# Side-chain swaps in a minibinder against a ParE-like toxin

The target was a bacterial ParE-like toxin domain-containing protein.

Target sequence: MISRTAERFRKLLADLPKETQRQAREAYAQFKKDPYYPGLHFKRVHSKRPIYAVRISREYRALGIQQDSEIIWFWVGSHTDYDNILKQLRHA

Starting binder sequence: DEFEFYEELARKMGAPASVLDDPIFLVMLVEQRKEIKELGITSEKEIEKLFEKYRKKFEKLKSQ

Computed backbone of the complex, before any changes:
């Protein structure tokens, strides 16, 4: 599975704490090696749409969407915002 | 970048730039692209109609 980041994902990441940015780079590198590494918590988070999440840190999550044979990371933010996005996606 | 096409389309259709930053709308754009590809839609008018369908769906979701 090919892993890519959208420009808006990179902009969101740049606004996060520097430690979180470092942790995200580590998670991205680990995902490329082995998406199923347990610390990533890589999982599908929507029953109908191919939306996936990984754990960046205790406080931060990233969302990706599968398109063809690749996953595109399009969002990163706090676990609170992540929970709200998932709630909204259930109604969409 | 697969979002670049939809950024241009949104601008053409008069969508505010802030709608493109919303993760829910981005998910809907990916669905729209999949629908266009699967149905073989090539007409600009049909693509614009489909965009407005998803934009209305997004706006209804946000008004709740």
């Amino acid at each position: 599975m090919i892993s890519r980041t959208a420009e808006r994902f990179r902009k969101l990441l740049a606004d996060l704490p520097k430690e979180t940015q470092r942790q995200a780079r580590e998670a991205y590198a680990q995902f490329k090696k082995d998406p199923y590494y347990p610390g990533l918590h890589f999982k599908r988070v929507h029953s109908k749409r191919p939306i996936y999440a990984v754990r960046i840190s205790r406080e931060y999550r990233a969302l990706g969407i599968q398109q063809d044979s690749e996953i595109i990371w399009f969002w990163v933010g706090s676990h609170t915002d992540y929970d709200n996005i998932l709630k909204q996606l259930r109604h969409a | 970048d697969e979002f670049e096409f939809y950024e241009e389309l949104a601008r053409k259709m008069g969508a505010p730039a802030s709608v493109l930053d919303d993760p829910i709308f981005l998910v809907m754009l990916v669905e729209q692209r999949k629908e266009i590809k699967e149905l073989g839609i090539t007409s600009e008018k049909e693509i614009e109609k489909l965009f407005e369908k998803y934009r209305k769906k997004f706006e209804k979701l946000k008004s709740q």

All structures and outcomes described here were predicted by computation, and none was measured in an experiment.

## The binder's N-terminus and the target's C-terminal helix

The first design swapped binder Asp1 to Ser and Leu20 to Tyr. Asp1 had only grazed target Ala6 and Glu7, and Leu20 had brushed target Arg8. Here the swaps kept predicted binding about steady, and the starting sequence remained the working design. Neither new residue made a lasting contact, although binder Phe3 gained one with target Ile72. The old contacts were probably too light to be missed.

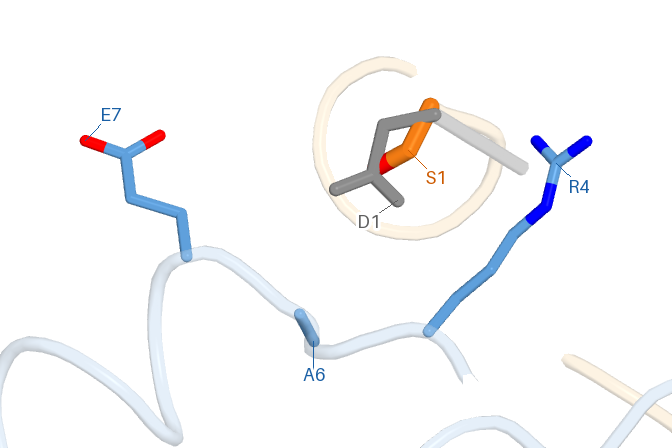
Binder Asp1 to Ser, with the old side chain in gray, the new one in orange, and target Arg4, Ala6 and Glu7 in blue. Here and below, any dashes link polar atoms that lie close in one sampled model; the text counts only contacts that most of the models share.

The next design changed binder Ile24 to Leu and Glu31 to Trp. Ile24 had rested against target Gln88 and Leu89, while Glu31 had formed a salt bridge with target Arg49. This variant was expected to bind less tightly than the working design. It could not be placed reliably on the target. Removing the charge pair or reshaping the hydrophobic contact could each have been responsible.

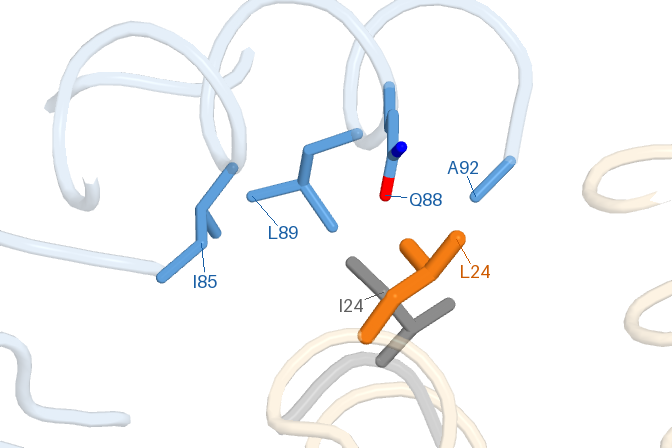
Binder Ile24 to Leu, beside target Ile85, Gln88, Leu89 and Ala92.

Binder Lys62, which hydrogen-bonded to target Gln88 from the binder's fourth helix, was then swapped to Ser. This rendered the binder less potent in its predicted binding. No dependable arrangement of the complex emerged, but serine was probably too short to reach Gln88 as lysine had.

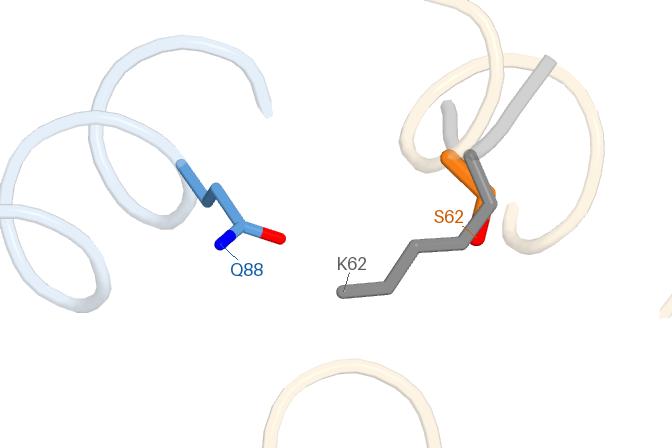
Binder Lys62 to Ser near target Gln88, with the variant overlaid on the earlier design's pose.

Another design combined binder Glu7 to Asp with Ile24 to Arg. Glu7 had scarcely reached target Arg8, whereas Ile24 had packed against target Gln88 and Leu89. Here the pair lowered predicted binding, and the binder's placement became uncertain. A long, charged arginine plausibly suited the surface around Leu89 poorly, although a cost from the shorter acid at position 7 could not be excluded.

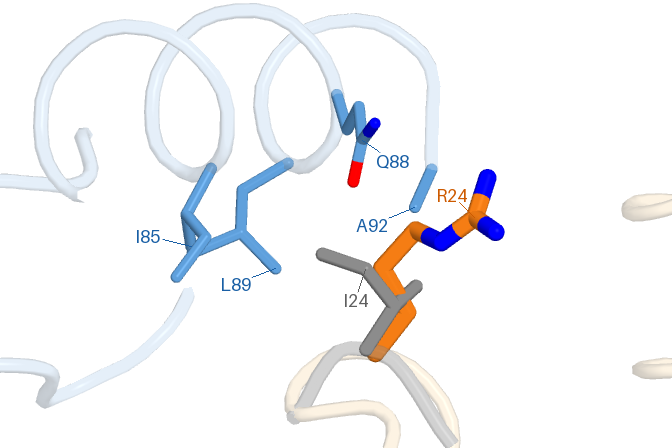
Binder Ile24 to Arg, with target Ile85, Gln88, Leu89 and Ala92.

Binder Leu20 to Tyr was next paired with Leu61 to Trp. Leu20 had lain at the fringe of target Arg8, and Leu61 against the target's terminal His91 and Ala92. The variant was predicted to hold the target less tightly than the working design, and its contacts could not be assigned. Because Tyr20 had been tolerated in the first design, suspicion fell on the bulky tryptophan, though that swap was not tested alone.

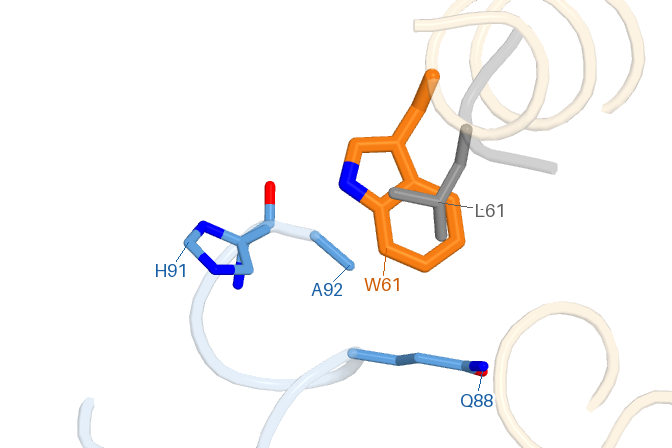
Binder Leu61 to Trp, beside target Gln88, His91 and Ala92.

A single swap, binder Leu61 to Ile, altered the same contact with target His91 and Ala92. It rendered the binder more potent in modelled binding, and this variant became the working design. Ile61 lay against target Gln88 and Ala92, while binder Gln64 took up the contact with His91 and binder Phe3 gained target Ile72. Isoleucine matches leucine in size but branches nearer the backbone, a shape that may have fitted the end of the target's helix better.

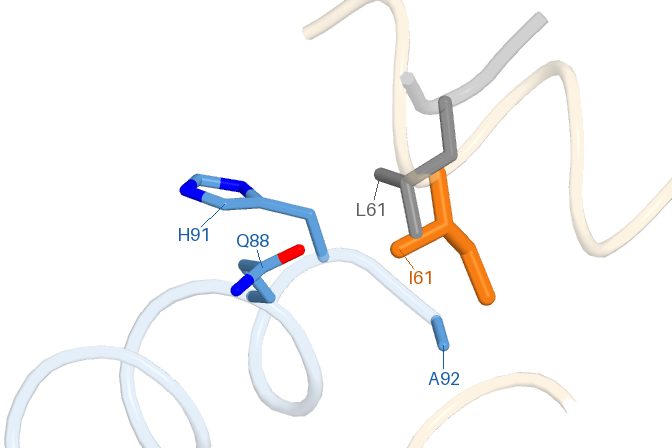
Binder Leu61 to Ile, with target Gln88, His91 and Ala92.

## The binder's chain ends and the surfaces around target Gln67 and Arg8

Binder Arg33, a third-helix residue hydrogen-bonded to target Gln67, was swapped to Tyr. Here the change lowered computed binding. Tyr33 only skimmed Gln67, binder Pro23 lost its contact with target Phe74, and binder Asp1 no longer sat near the like charge of target Glu7. The lost hydrogen bond and the looser packing on Phe74 may have contributed together, so the bond was not necessarily indispensable.

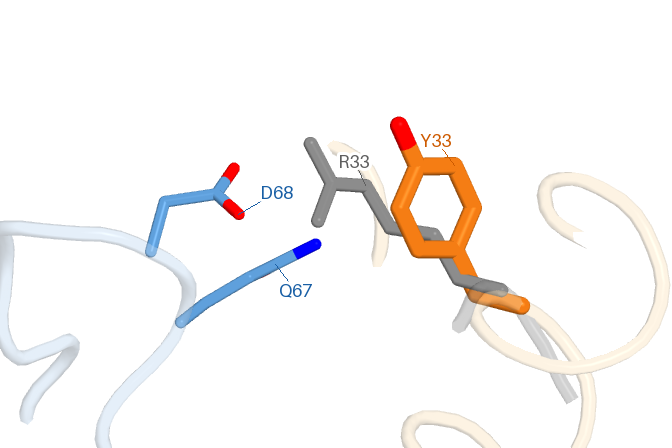
Binder Arg33 to Tyr, near target Gln67 and Asp68.

The following design swapped binder Glu4 to Lys and Gln64 to Leu. Glu4 had sat close to the similarly charged target Glu7, and Gln64 had leaned on target His91. This variant was expected to bind far less tightly than the working design, and it yielded no trustworthy model of the complex. The earlier contacts did not explain so large a loss, since reversing the charge at position 4 should have relieved a repulsion.

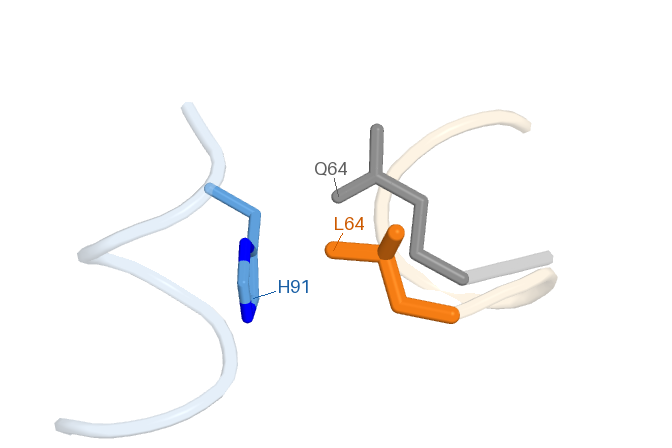
Binder Gln64 to Leu near target His91, with the variant superposed on the earlier design's pose.

Binder Asp1 to Leu was then combined with Arg33 to Leu. Asp1 had hydrogen-bonded to the backbone of target Glu7 despite their shared charge, and Arg33 to target Gln67. The swaps rendered the binder less potent in predicted binding. Leu1 merely brushed target Arg4, as Leu33 did Gln67. Binder Phe3 and Gln64 also lost their packing on target Ile72 and His91, respectively. Leucine's side chain cannot form hydrogen bonds, which may have mattered at either site.

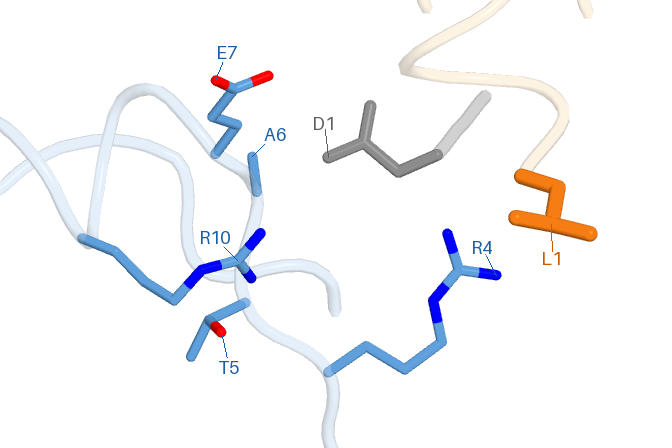
Binder Asp1 to Leu, with target Arg4, Thr5, Ala6, Glu7 and Arg10.

In another design, binder Asp1 to Asn accompanied Ile61 to Ala. Asp1 had bonded to the backbone of target Glu7, and Ile61 had contacted target Gln88 and Ala92. Here the swaps lowered predicted binding sharply and left the binding geometry unresolved. Alanine probably offered too little surface to replace isoleucine, although the loss of charge at position 1 might also have counted.

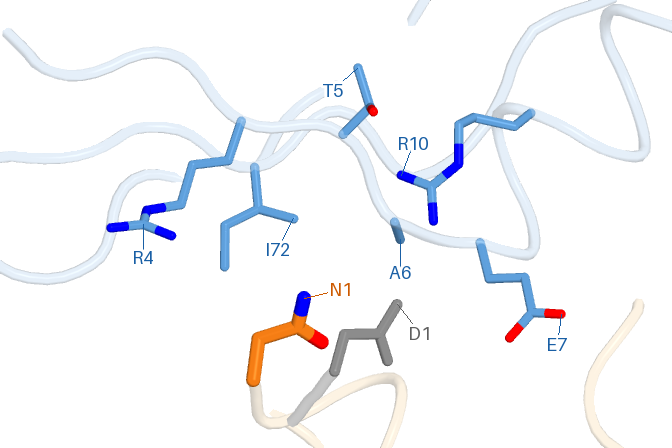
Binder Asp1 to Asn, among target residues including Arg4, Glu7, Arg10 and Ile72.

Two neighbours in the binder's second helix were changed next, Leu20 to Ile and Asp21 to Glu. Leu20 had no persistent target contact in the working design, while Asp21 formed a salt bridge with target Arg8. The variant was predicted to bind more tightly and became the working design, retaining Ile61. Ile20 made no stable contact in this model. Glu21 packed against Arg8 and made a backbone hydrogen bond to it, while binder Leu26 lost touch with that arginine. The longer acid may have accommodated Arg8 better, but the two swaps were not separated.

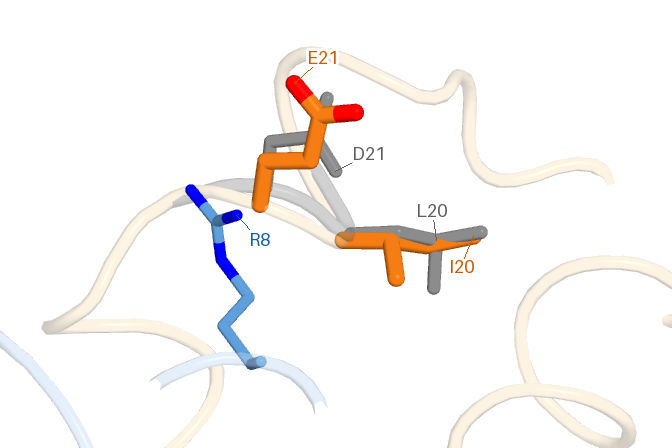
Binder Asp21 to Glu and Leu20 to Ile, beside target Arg8.

Binder Asp1, which now both packed against target Glu7 and bonded to its backbone, was swapped to Tyr. This rendered the binder less potent in computed binding. Tyr1 lay against target Arg4 and hydrogen-bonded to target Glu70, which also gained a salt bridge with binder Arg33. However, binder Glu21 lost its backbone bond to target Arg8, and the Glu7 residues of the two chains drew close. The new contacts apparently failed to repay the lost bonds and added repulsion.

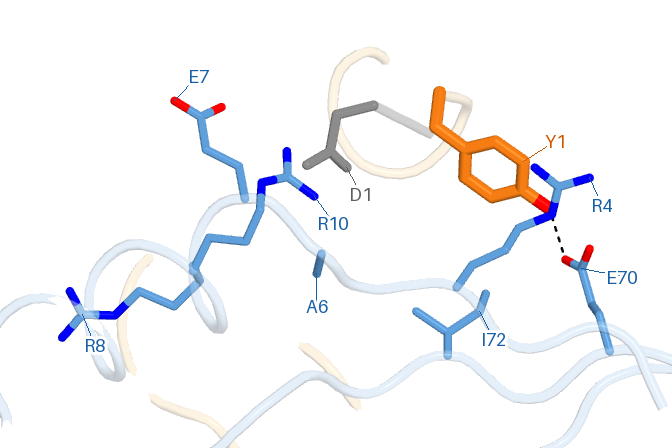
Binder Asp1 to Tyr, among target residues including Arg4, Glu7, Arg8 and Glu70.

## The target's strands and their flanks

Binder Val27, which sat against Ile51 and Phe74 on the target's strands, was swapped to Ile. Here predicted binding held about steady, and the working design kept valine. Ile27 additionally reached target Leu89, and binder Leu26 regained target Arg8, while binder Asp1 stopped packing on target Glu7. The site seemed to have room for the extra carbon without rewarding it.

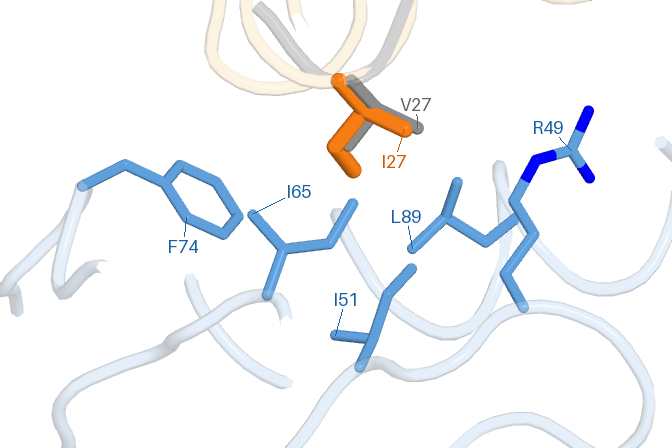
Binder Val27 to Ile, with target Arg49, Ile51, Ile65, Phe74 and Leu89.

The next swap was binder Lys62 to Leu. The lysine had both lain against target Gln88 and hydrogen-bonded to it. Taken alone, this swap gave a variant expected to bind far less tightly than the working design. The binder could not be positioned with confidence. Together with the serine result, this suggested that the site needed both reach and a polar tip.

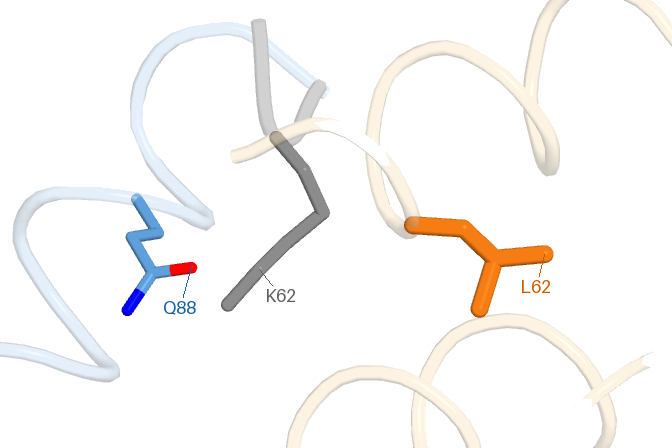
Binder Lys62 to Leu near target Gln88, with the variant overlaid on the earlier design's pose.

Binder Asp22 to Tyr was then paired with Lys62 to Gln. Asp22, in a loop, had no consistent target partner, whereas Lys62 had engaged target Gln88. The swaps rendered the binder far less potent in predicted binding, with no reliable bound arrangement. Glutamine, though polar, is shorter than lysine and uncharged, and may have been a poor substitute. Alternatively, Asp22 may have stabilized the start of the third helix, as aspartates often do.

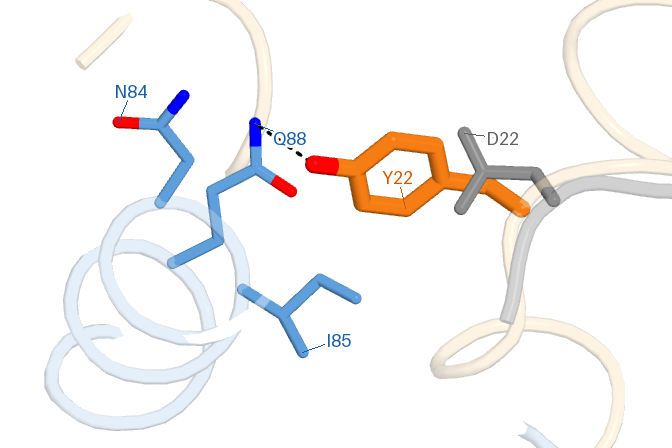
Binder Asp22 to Tyr, with target Asn84, Ile85 and Gln88.

Another design changed binder Met28 to Glu and Lys34 to Leu. These third-helix residues had made only glancing contact with target Arg49 and Gln67, respectively. Here the pair greatly lowered predicted binding, and the complex was poorly defined. Such faint contacts did not account for the loss, which might instead have reflected a disturbance of the binder's own fold.

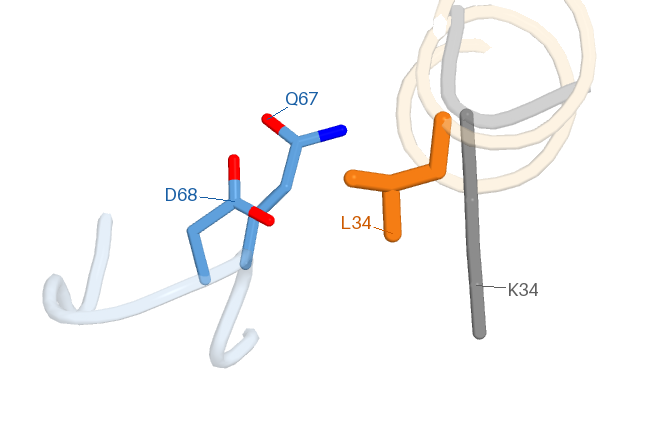
Binder Lys34 to Leu near target Gln67 and Asp68, with the variant superposed on the earlier design's pose.

Binder Leu26 to Phe was combined with Arg33 to His. Leu26 had rested on target Phe74, and Arg33 had hydrogen-bonded to target Gln67. This variant was predicted to bind more tightly than the working design and replaced it. Phe26 spanned target Ala6, Arg8, Ile72 and Phe74, whereas His33 hardly met Gln67. Binder Asp1 and Ile61 ceased packing on target Glu7 and Gln88, respectively. The ring's broader coverage plausibly outweighed these losses, although a contribution from histidine remained possible.

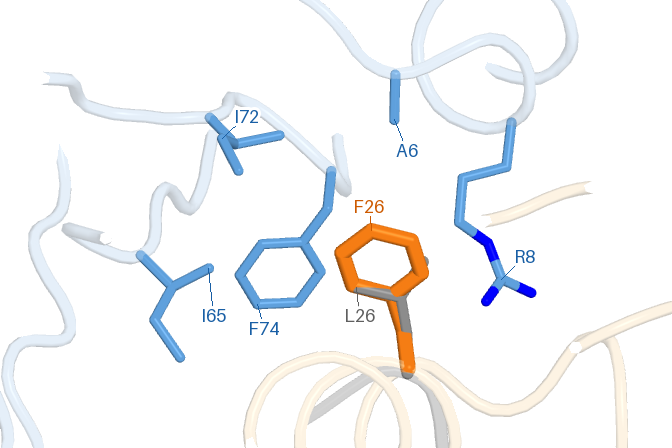
Binder Leu26 to Phe, with target Ala6, Arg8, Ile65, Ile72 and Phe74.

Binder Phe26, covering target Ala6, Arg8, Ile72 and Phe74, was then swapped to Glu. This rendered the binder less potent in modelled binding, so phenylalanine stayed. Glu26 touched only Phe74, which binder Pro23 no longer reached, although binder Phe3 gained contacts with target Ala6 and Phe74. A charged side chain probably matched this largely hydrophobic patch less well than an aromatic ring.

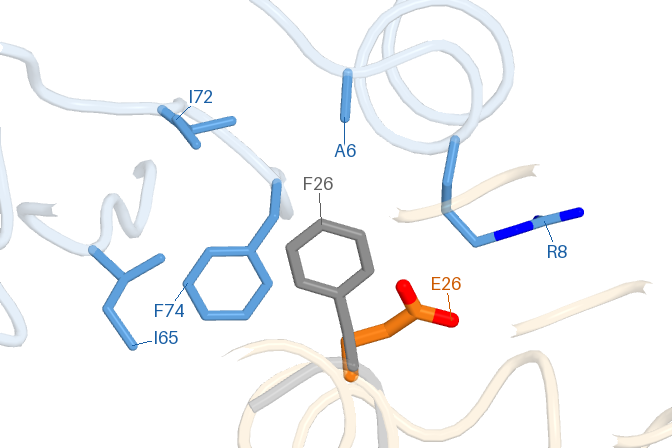
Binder Phe26 to Glu, with target Ala6, Arg8, Ile65, Ile72 and Phe74.

## The interface as a whole

The best design overall carried Leu20 to Ile, Asp21 to Glu, Leu26 to Phe, Arg33 to His and Leu61 to Ile. Its predicted binding was far better than that of the starting design, and its interface was modelled with confidence.

Final binder sequence: DEFEFYEELARKMGAPASVIEDPIFFVMLVEQHKEIKELGITSEKEIEKLFEKYRKKFEKIKSQ

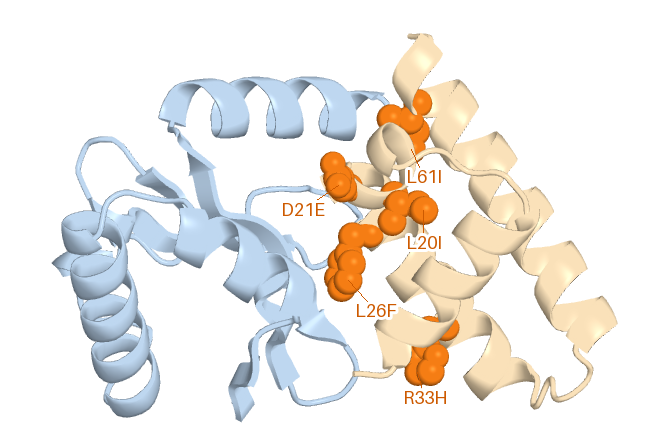
The final complex, with the target in pale blue, the binder in pale orange and the side chains that differ from the start as orange spheres.

The predictions favored a hydrophobic face on the binder's third helix. Phe26 covered the patch around target Ile72 and Phe74, while Pro23 met target Phe74, Trp75 and Ile85. Binder Ile24 lay against target Gln88 and Leu89, Val27 against target Ile51 and Phe74, and Val30 against target Ile65. Position 27 accepted isoleucine about as well as valine. On the fourth helix, the preferred residues were isoleucine at position 61, against target Ala92, and lysine at position 62, bonded to target Gln88.

Polar contacts surrounded this core. Binder Glu2, Glu31 and Lys37 formed salt bridges with target Arg4, Arg49 and Asp68, respectively, although none was tested alone. Binder Asp1 bonded to the backbone of target Glu7, and binder Gln64 rested on target His91. Binder Ile20 and Glu21 were favored as a pair, with Ile20 supplying the backbone bond to target Arg8 in the final model.

The predictions argued most directly against replacing binder Lys62, placing an acid at position 26, or introducing tyrosine at position 1 or 33. With less certainty, because the swaps came in pairs, they also disfavored altering Ile24, making position 61 much larger or smaller, and treating residues with little target contact as free to change.